Single-residue variants of a minibinder against an ISKra4 family transposase

The target is an ISKra4 family transposase from Cyanobacteriota.

Target sequence: MAVSHSTQQRLVHRQNFELPQIEQPVEELSVDGGKVRLRTPKGEPCVWRDYKGVNLHERVVGAFFHENESLVNWVNHQPLATPLTCLGDGHDGIWNIFAEIGRDSQRCEILDWYHLIENLGKVGGSQQRLDAVEACLWKGDVDGAIKQFFDWQHQRVSNFIDYLNKHRHRIVNYGYYQAEGISIGSGAIESTVKQLGRRIKISGAQWDESNVPQVLKHRCAYLNGQFST

Starting minibinder sequence: GEEEKKQRRKAKIFLELFLYKLNRQLRLDRARLAQLRREGGGSGAAQAEMAALEINIEDLEAVIPETERRIARLEELAAAD

Predicted complex (target, then binder):
Amino acid sequence: MAVSHSTQQRLVHRQNFELPQIEQPVEELSVDGGKVRLRTPKGEPCVWRDYKGVNLHERVVGAFFHENESLVNWVNHQPLATPLTCLGDGHDGIWNIFAEIGRDSQRCEILDWYHLIENLGKVGGSQQRLDAVEACLWKGDVDGAIKQFFDWQHQRVSNFIDYLNKHRHRIVNYGYYQAEGISIGSGAIESTVKQLGRRIKISGAQWDESNVPQVLKHRCAYLNGQFST
Amino acid sequence: GEEEKKQRRKAKIFLELFLYKLNRQLRLDRARLAQLRREGGGSGAAQAEMAALEINIEDLEAVIPETERRIARLEELAAAD
Repeated sequence: MAVSHSTQQRLVHRQNFELPQIEQPVEELSVDGGKVRLRTPKGEPCVWRDYKGVNLHERVVGAFFHENESLVNWVNHQPLATPLTCLGDGHDGIWNIFAEIGRDSQRCEILDWYHLIENLGKVGGSQQRLDAVEACLWKGDVDGAIKQFFDWQHQRVSNFIDYLNKHRHRIVNYGYYQAEGISIGSGAIESTVKQLGRRIKISGAQWDESNVPQVLKHRCAYLNGQFST
Repeated sequence: GEEEKKQRRKAKIFLELFLYKLNRQLRLDRARLAQLRREGGGSGAAQAEMAALEINIEDLEAVIPETERRIARLEELAAAD
């Protein structure tokens, strides 16, 4: 369902939607990807465009449409702690963003446990092997995990081993981290993208592309408690 | 109290994990810089990488002792309890 031009104009004119400035040091952030449906002429295929959702300390969210530079700038203007925990999925675009946030000496990069295990599930095969691989990964034992596939040649296995090697420095001892109260992923709190999506995708809403940035700012303001009721 | 001791233990453990990562990165960055210096650094890309490594190494050399001091402070507080 297309969102009318007049409805979109009312949303963008309501009030200033500036993202907040946090007073306390940012100790943890996550970035994930979402999609928004653009308005297309009747009879033409659906068009979906990517945006990035950002969560700072799980208290303040931002969302950026085609504006990775603006995302990086906003995060870098916050008081960033050392260490700064950066939680992401396996998508290269997310890690490219983190590389521009703060300094390398500040960042503690962690591959989200729940995304890691989701990717393991895509390999398939026997549950006994998948359980053994998961047990290795839970301890951060990448070499042990790879050895579980010694006798199985398959493209999905090769792809998963490449994925593990690519992210080796972001695969931690998740069991120890969790036991010590250090974040291992977004599984305890819904992702920023899911929260934004609920507010954007009512009845299959479609948006004019030029309005998407302001709509995302409006929804982030709502999630951040910037509107009085 | 007992909750304060738990929080200090958690903070110390996280800093120790971070320190391990920092020391590993410093070793890698120093090794990469040494390699580039042996190869002569003749391209603009090599020169840019060397400059970035020098900045990163300087940052690590500052953050590592600060992290060590923070760990030591938490150990002092634990001993005083």

All structures and changes in binding described here are computed, and none has been checked by experiment.

The swap p.Arg9Tyr, in binder helix 1, is predicted to bind more loosely than the starting design. Arginine forms a salt bridge with target Glu180, whereas the neutral tyrosine only grazes that residue. Losing the charge pair probably explains the decline, and Arg9 stays.

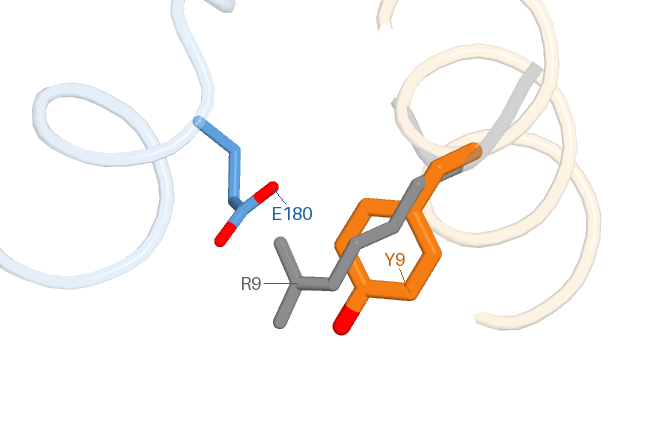
The p.Arg9Tyr swap beside target Glu180, with the old side chain in gray, the new one in orange and target residues in blue. In every panel, a dashed line is a polar contact in that particular model; the text follows the consensus of the predictions, so the two can differ.

As a variant of the starting design, p.Leu17Val in helix 1 is a weaker binder in the prediction. Both side chains rest against target Tyr177, but the shorter, β-branched valine may fill the space less well and is less suited to a helix. Leu17 is retained.

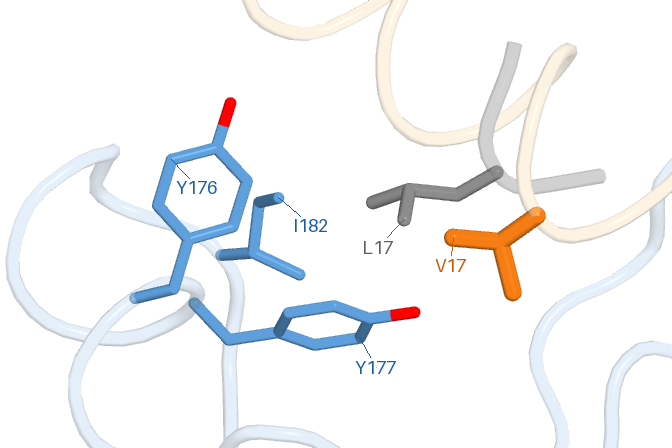
The p.Leu17Val swap with target Tyr176, Tyr177 and Ile182.

For p.Ala48Asp, in helix 2, the prediction is essentially no effect on binding. Neither residue makes a lasting contact with the target, so the added charge apparently has nothing there to attract or repel. The swap is not kept.

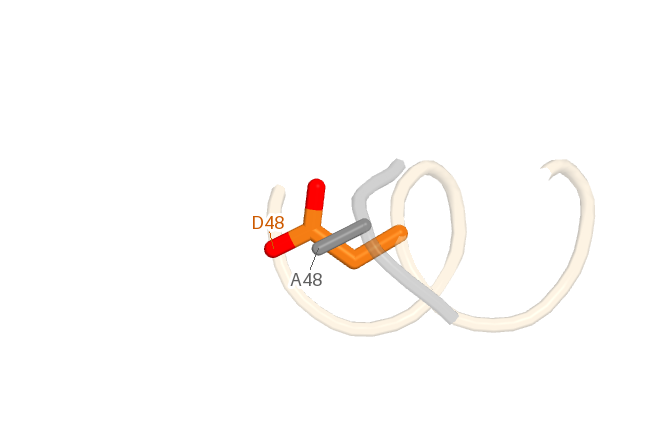
The p.Ala48Asp swap, with no target residue near enough to draw.

The helix 1 swap p.Lys21Gln is computed to bind more tightly than the starting design. Lysine hydrogen-bonds to the backbone of target Asp104 and Arg107. Glutamine instead bonds to the backbone of target Glu109 and His169 and lies against Cys108. Its amide can both donate and accept hydrogen bonds, which may suit this site better than a donor alone. Binder Arg9, Lys10 and Ile13 also gain packing with target Glu180, Ile182 and Tyr177, respectively. This variant becomes the best design so far.

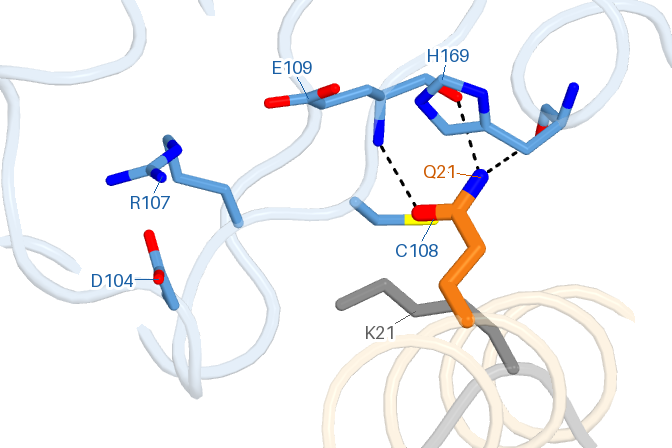
The p.Lys21Gln swap with target Asp104, Arg107, Cys108, Glu109 and His169.

As a variant of the best design so far, p.Leu15Val in helix 1 is a far weaker predicted binder. Leucine sits against target Pro83, and the shorter valine might not reach it. However, the new complex cannot be modelled reliably, so that explanation is tentative. Leu15 stays.

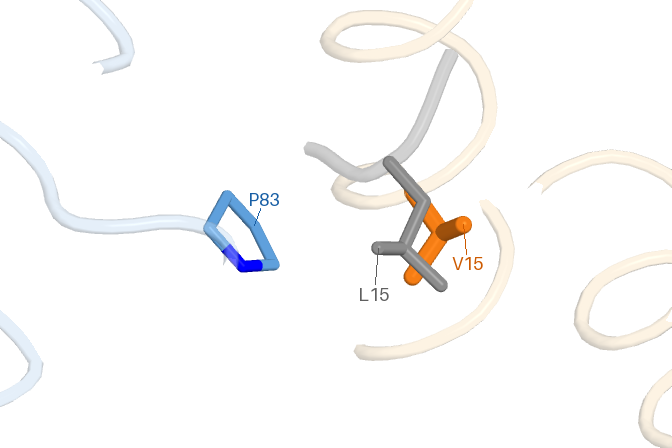
The p.Leu15Val swap beside target Pro83.

With p.Glu58Pro, in helix 2, predicted binding is about the same. Neither residue consistently touches the target. Proline usually disturbs a helix, and binder Arg24 does lose a hydrogen bond to target His169, so the contacts do not fully explain this tolerance. The swap is not carried forward.

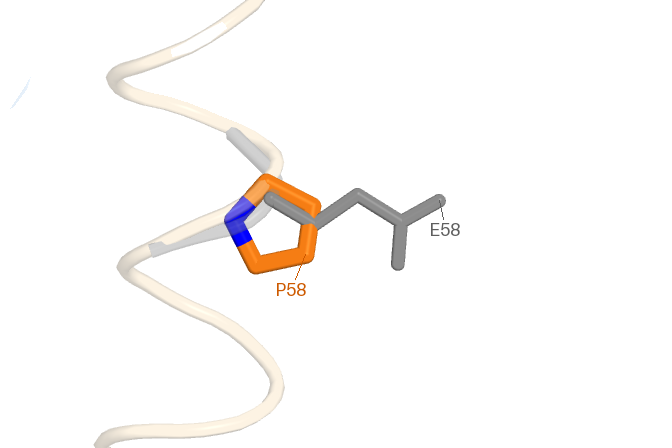
The p.Glu58Pro swap, with no target residue close enough to show.

The helix 1 swap p.Phe18Tyr is expected to bind more loosely than the best design so far. Phenylalanine lies against target Thr82, Pro83 and the stretch from Ser105 to Cys108. Tyrosine adds a hydrogen bond to the Ser105 backbone but loses Gln106, Arg107 and Cys108. Binder Arg9, Lys10 and Ile13 also lose some packing, although Leu17 gains target Tyr176. Accommodating the hydroxyl may displace a well-seated ring, and Phe18 is retained.

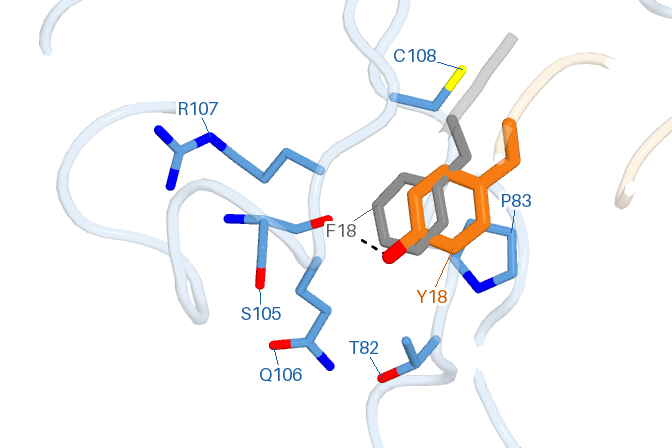
The p.Phe18Tyr swap with target Thr82, Pro83 and Ser105 through Cys108.

Introduced into the best design so far, p.Gln21Val gives a much weaker binder in the model. Valine has no persistent target contact, giving up both the packing against Cys108 and the backbone hydrogen bonds to Glu109 and His169. A short, nonpolar side chain cannot supply such bonds, which likely contributes to the large loss. Binder Lys10 also lets go of target Gly181. Gln21 stays.

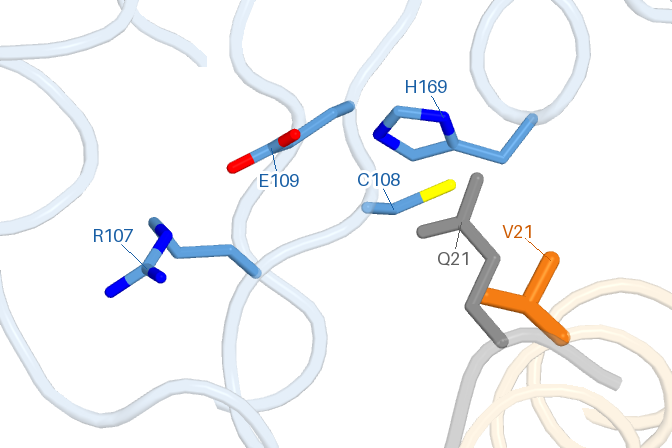
The p.Gln21Val swap with target Arg107, Cys108, Glu109 and His169.

For p.Lys12His, in helix 1, the prediction is enhanced binding. Neither residue steadily contacts the target. Elsewhere, binder Tyr20 comes to rest on target His169, while binder Arg9 loses packing with target Glu180 and binder Phe14 with target Pro83 and Cys108. These mixed changes do not clearly explain the gain, which may be indirect. His12 joins Gln21 in the best design so far.

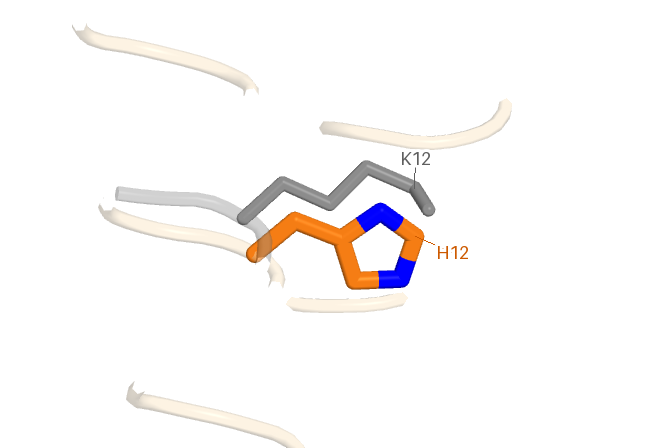
The p.Lys12His swap, with no target residue near enough to appear.

The swap p.Gln21Leu is predicted to bind far more loosely than this updated design. No dependable placement on the target emerges, so leucine's contacts are unknown. It is close to glutamine in size but, like valine, has no side-chain group to hydrogen-bond to the backbone of target Glu109 and His169. This suggests that the amide matters more than bulk, and Gln21 is kept.

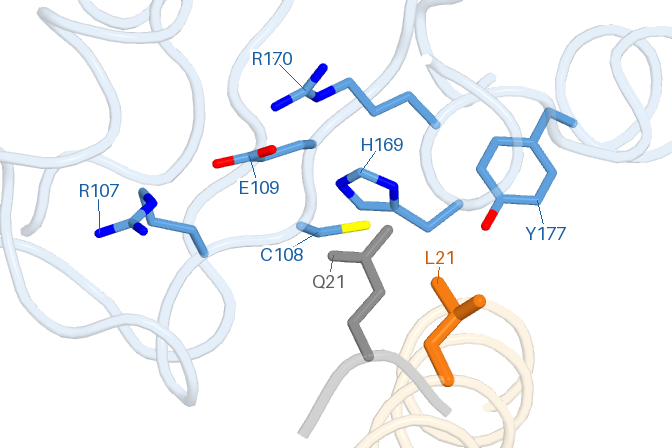
The p.Gln21Leu swap with target Arg107, Cys108, Glu109, His169, Arg170 and Tyr177.

As a variant of the best design so far, p.Arg9Lys is computed to be about as effective a binder. Lysine preserves the salt bridge to target Glu180 and adds packing against that residue and Tyr176. Together with the tyrosine result, this points to positive charge as the useful property here. Arg9 remains.

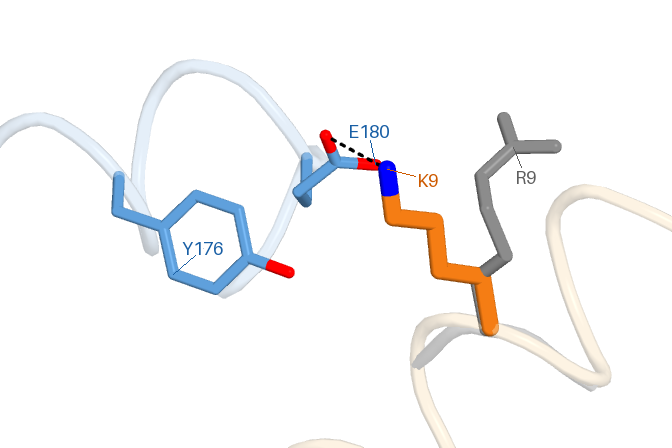
The p.Arg9Lys swap with target Tyr176 and Glu180.

With p.Ile13Trp, in helix 1, predicted binding falls sharply. Isoleucine nestles among target Tyr176, Tyr177, Glu180 and Ile182. Tryptophan keeps only Tyr176, to which it also hydrogen-bonds, and binder Lys6 gains contact with target Glu180. The indole is probably too large to sit among these residues as isoleucine does. Ile13 stays.

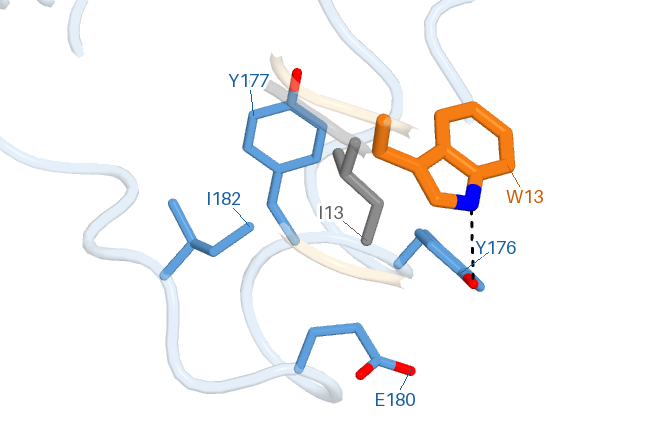
The p.Ile13Trp swap with target Tyr176, Tyr177, Glu180 and Ile182.

The helix 2 swap p.Leu60Arg is modelled as binding more loosely than the best design so far. Leucine touches target Ser105. Arginine keeps that contact and engages target Asp104 through packing, a salt bridge and a backbone hydrogen bond. However, binder Lys10 and Ile13 lose target Ile182, and Ile13 also loses Tyr177. The new polar contacts may come at the cost of more valuable hydrophobic packing, and Leu60 is retained.

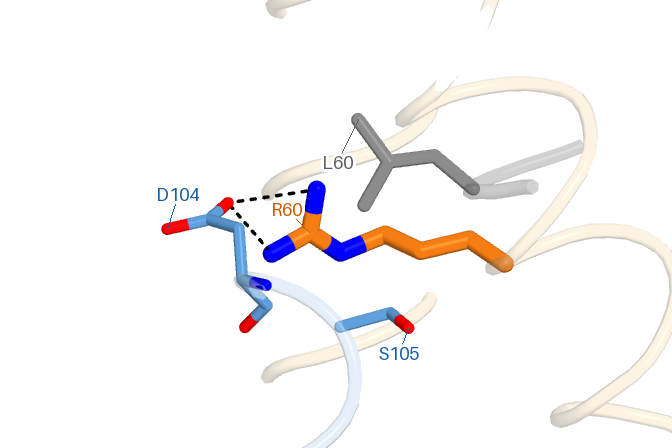
The p.Leu60Arg swap with target Asp104 and Ser105.

Made in the best design so far, p.Arg24Lys in helix 1 yields a far weaker predicted binder. Arginine lies against target His169, whereas lysine finds no stable partner. Binder Ile13 also loses target Tyr177 and Ile182, and binder Leu17 loses target Cys108. Since the charge is unchanged, arginine's reach or flat guanidinium group may be what suits the histidine ring. Arg24 stays.

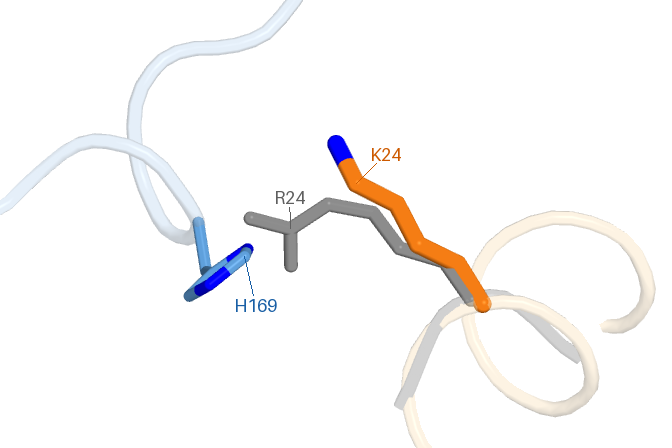
The p.Arg24Lys swap with target His169, the old binder superimposed on the new pose.

For p.Phe18Ile, the prediction is reduced binding. Isoleucine retains target Ser105 and Cys108 but no longer meets Thr82, Pro83, Gln106 or Arg107. Nearby contacts shift too, with binder Phe14 replacing Leu15 against target Pro83. Alongside the tyrosine result, this suggests that the patch prefers a broad aromatic ring without a polar tip. Phe18 is kept.

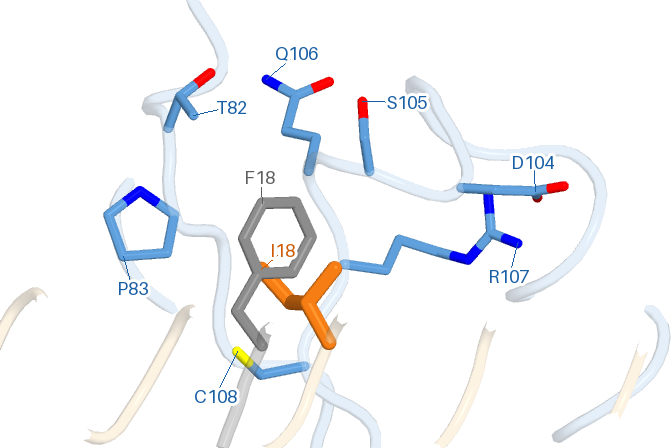
The p.Phe18Ile swap with target Thr82, Pro83 and Asp104 through Cys108.

The swap p.Arg24Leu is expected to bind much more loosely than the best design so far. Leucine still touches target His169, but binder Tyr20 no longer does. This small change in contacts does not fully explain so large a loss. With lysine also disfavored, neither charge nor nonpolar contact alone appears to replace arginine, which is retained.

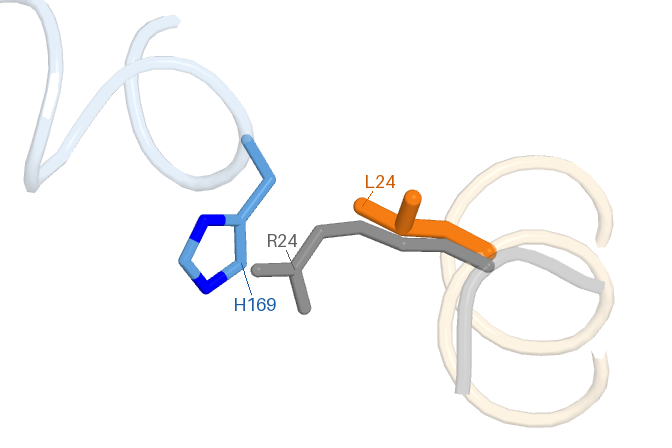
The p.Arg24Leu swap beside target His169.

As a variant of the best design so far, p.Gln25Met in helix 1 is computed to be a far weaker binder. Both residues sit against target Asp104, where a polar amide is plausibly a better neighbor than a thioether. Binder Phe14 and Gln21 gain contacts, but Lys10 and Ile13 lose target Ile182, and Ile13 loses Tyr177, so a wider shift may contribute. Gln25 stays.

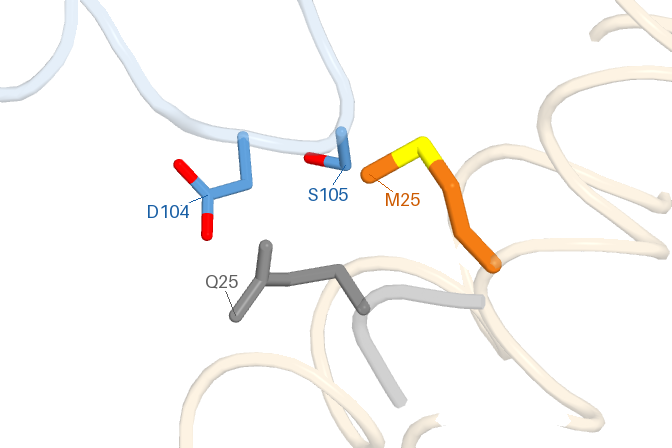
The p.Gln25Met swap with target Asp104 and Ser105.

With p.Phe14Ile, in helix 1, predicted binding improves. Phenylalanine contacts target Thr85 and Ile182, while isoleucine keeps Ile182 and exchanges Thr85 for Pro83. The smaller aliphatic side chain may fit more comfortably between these two nonpolar residues. The swap is kept.

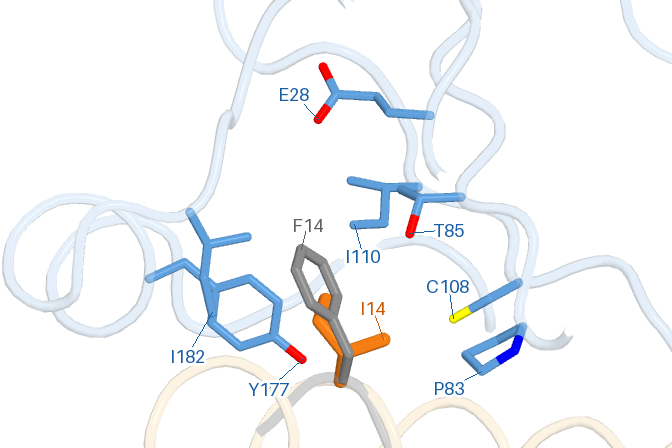
The p.Phe14Ile swap with target residues including Pro83, Thr85, Cys108 and Ile182.

The best design overall combines p.Lys12His, p.Phe14Ile and p.Lys21Gln. It is predicted to bind far better than the starting design, and its interface is modelled with confidence.

Final minibinder sequence: GEEEKKQRRKAHIILELFLYQLNRQLRLDRARLAQLRREGGGSGAAQAEMAALEINIEDLEAVIPETERRIARLEELAAAD

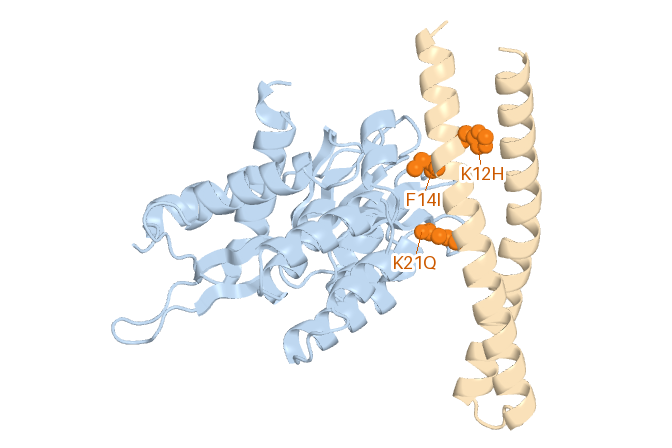
The final complex, with the target in pale blue, the binder in pale orange and side chains that differ from the start as orange spheres.

Against this target, the predictions favor an interface carried mainly by binder helix 1, with closely fitted hydrophobic side chains. Binder Ile13 and Leu17 cover the region around target Tyr177, binder Ile14 and Leu15 meet target Pro83, and binder Phe18 spans target Thr82, Pro83 and Ser105 to Cys108. Shape appears to matter, since tryptophan at 13, phenylalanine at 14, valine at 15 or 17, and tyrosine or isoleucine at 18 all fare worse.

Among polar binder positions, the predictions favor glutamine at 21 to bond with the target backbone at Glu109 and His169, a positive charge at 9 facing target Glu180, arginine specifically at 24 beside target His169, and glutamine at 25 beside target Asp104. Histidine is preferred to lysine at 12, for unclear reasons. On helix 2, leucine is preferred to arginine at 60, while positions 48 and 58 tolerate the swaps tried. The predictions argue against nonpolar replacements at 21, 24 and 25, and against gaining a hydrogen bond or salt bridge at the expense of existing packing.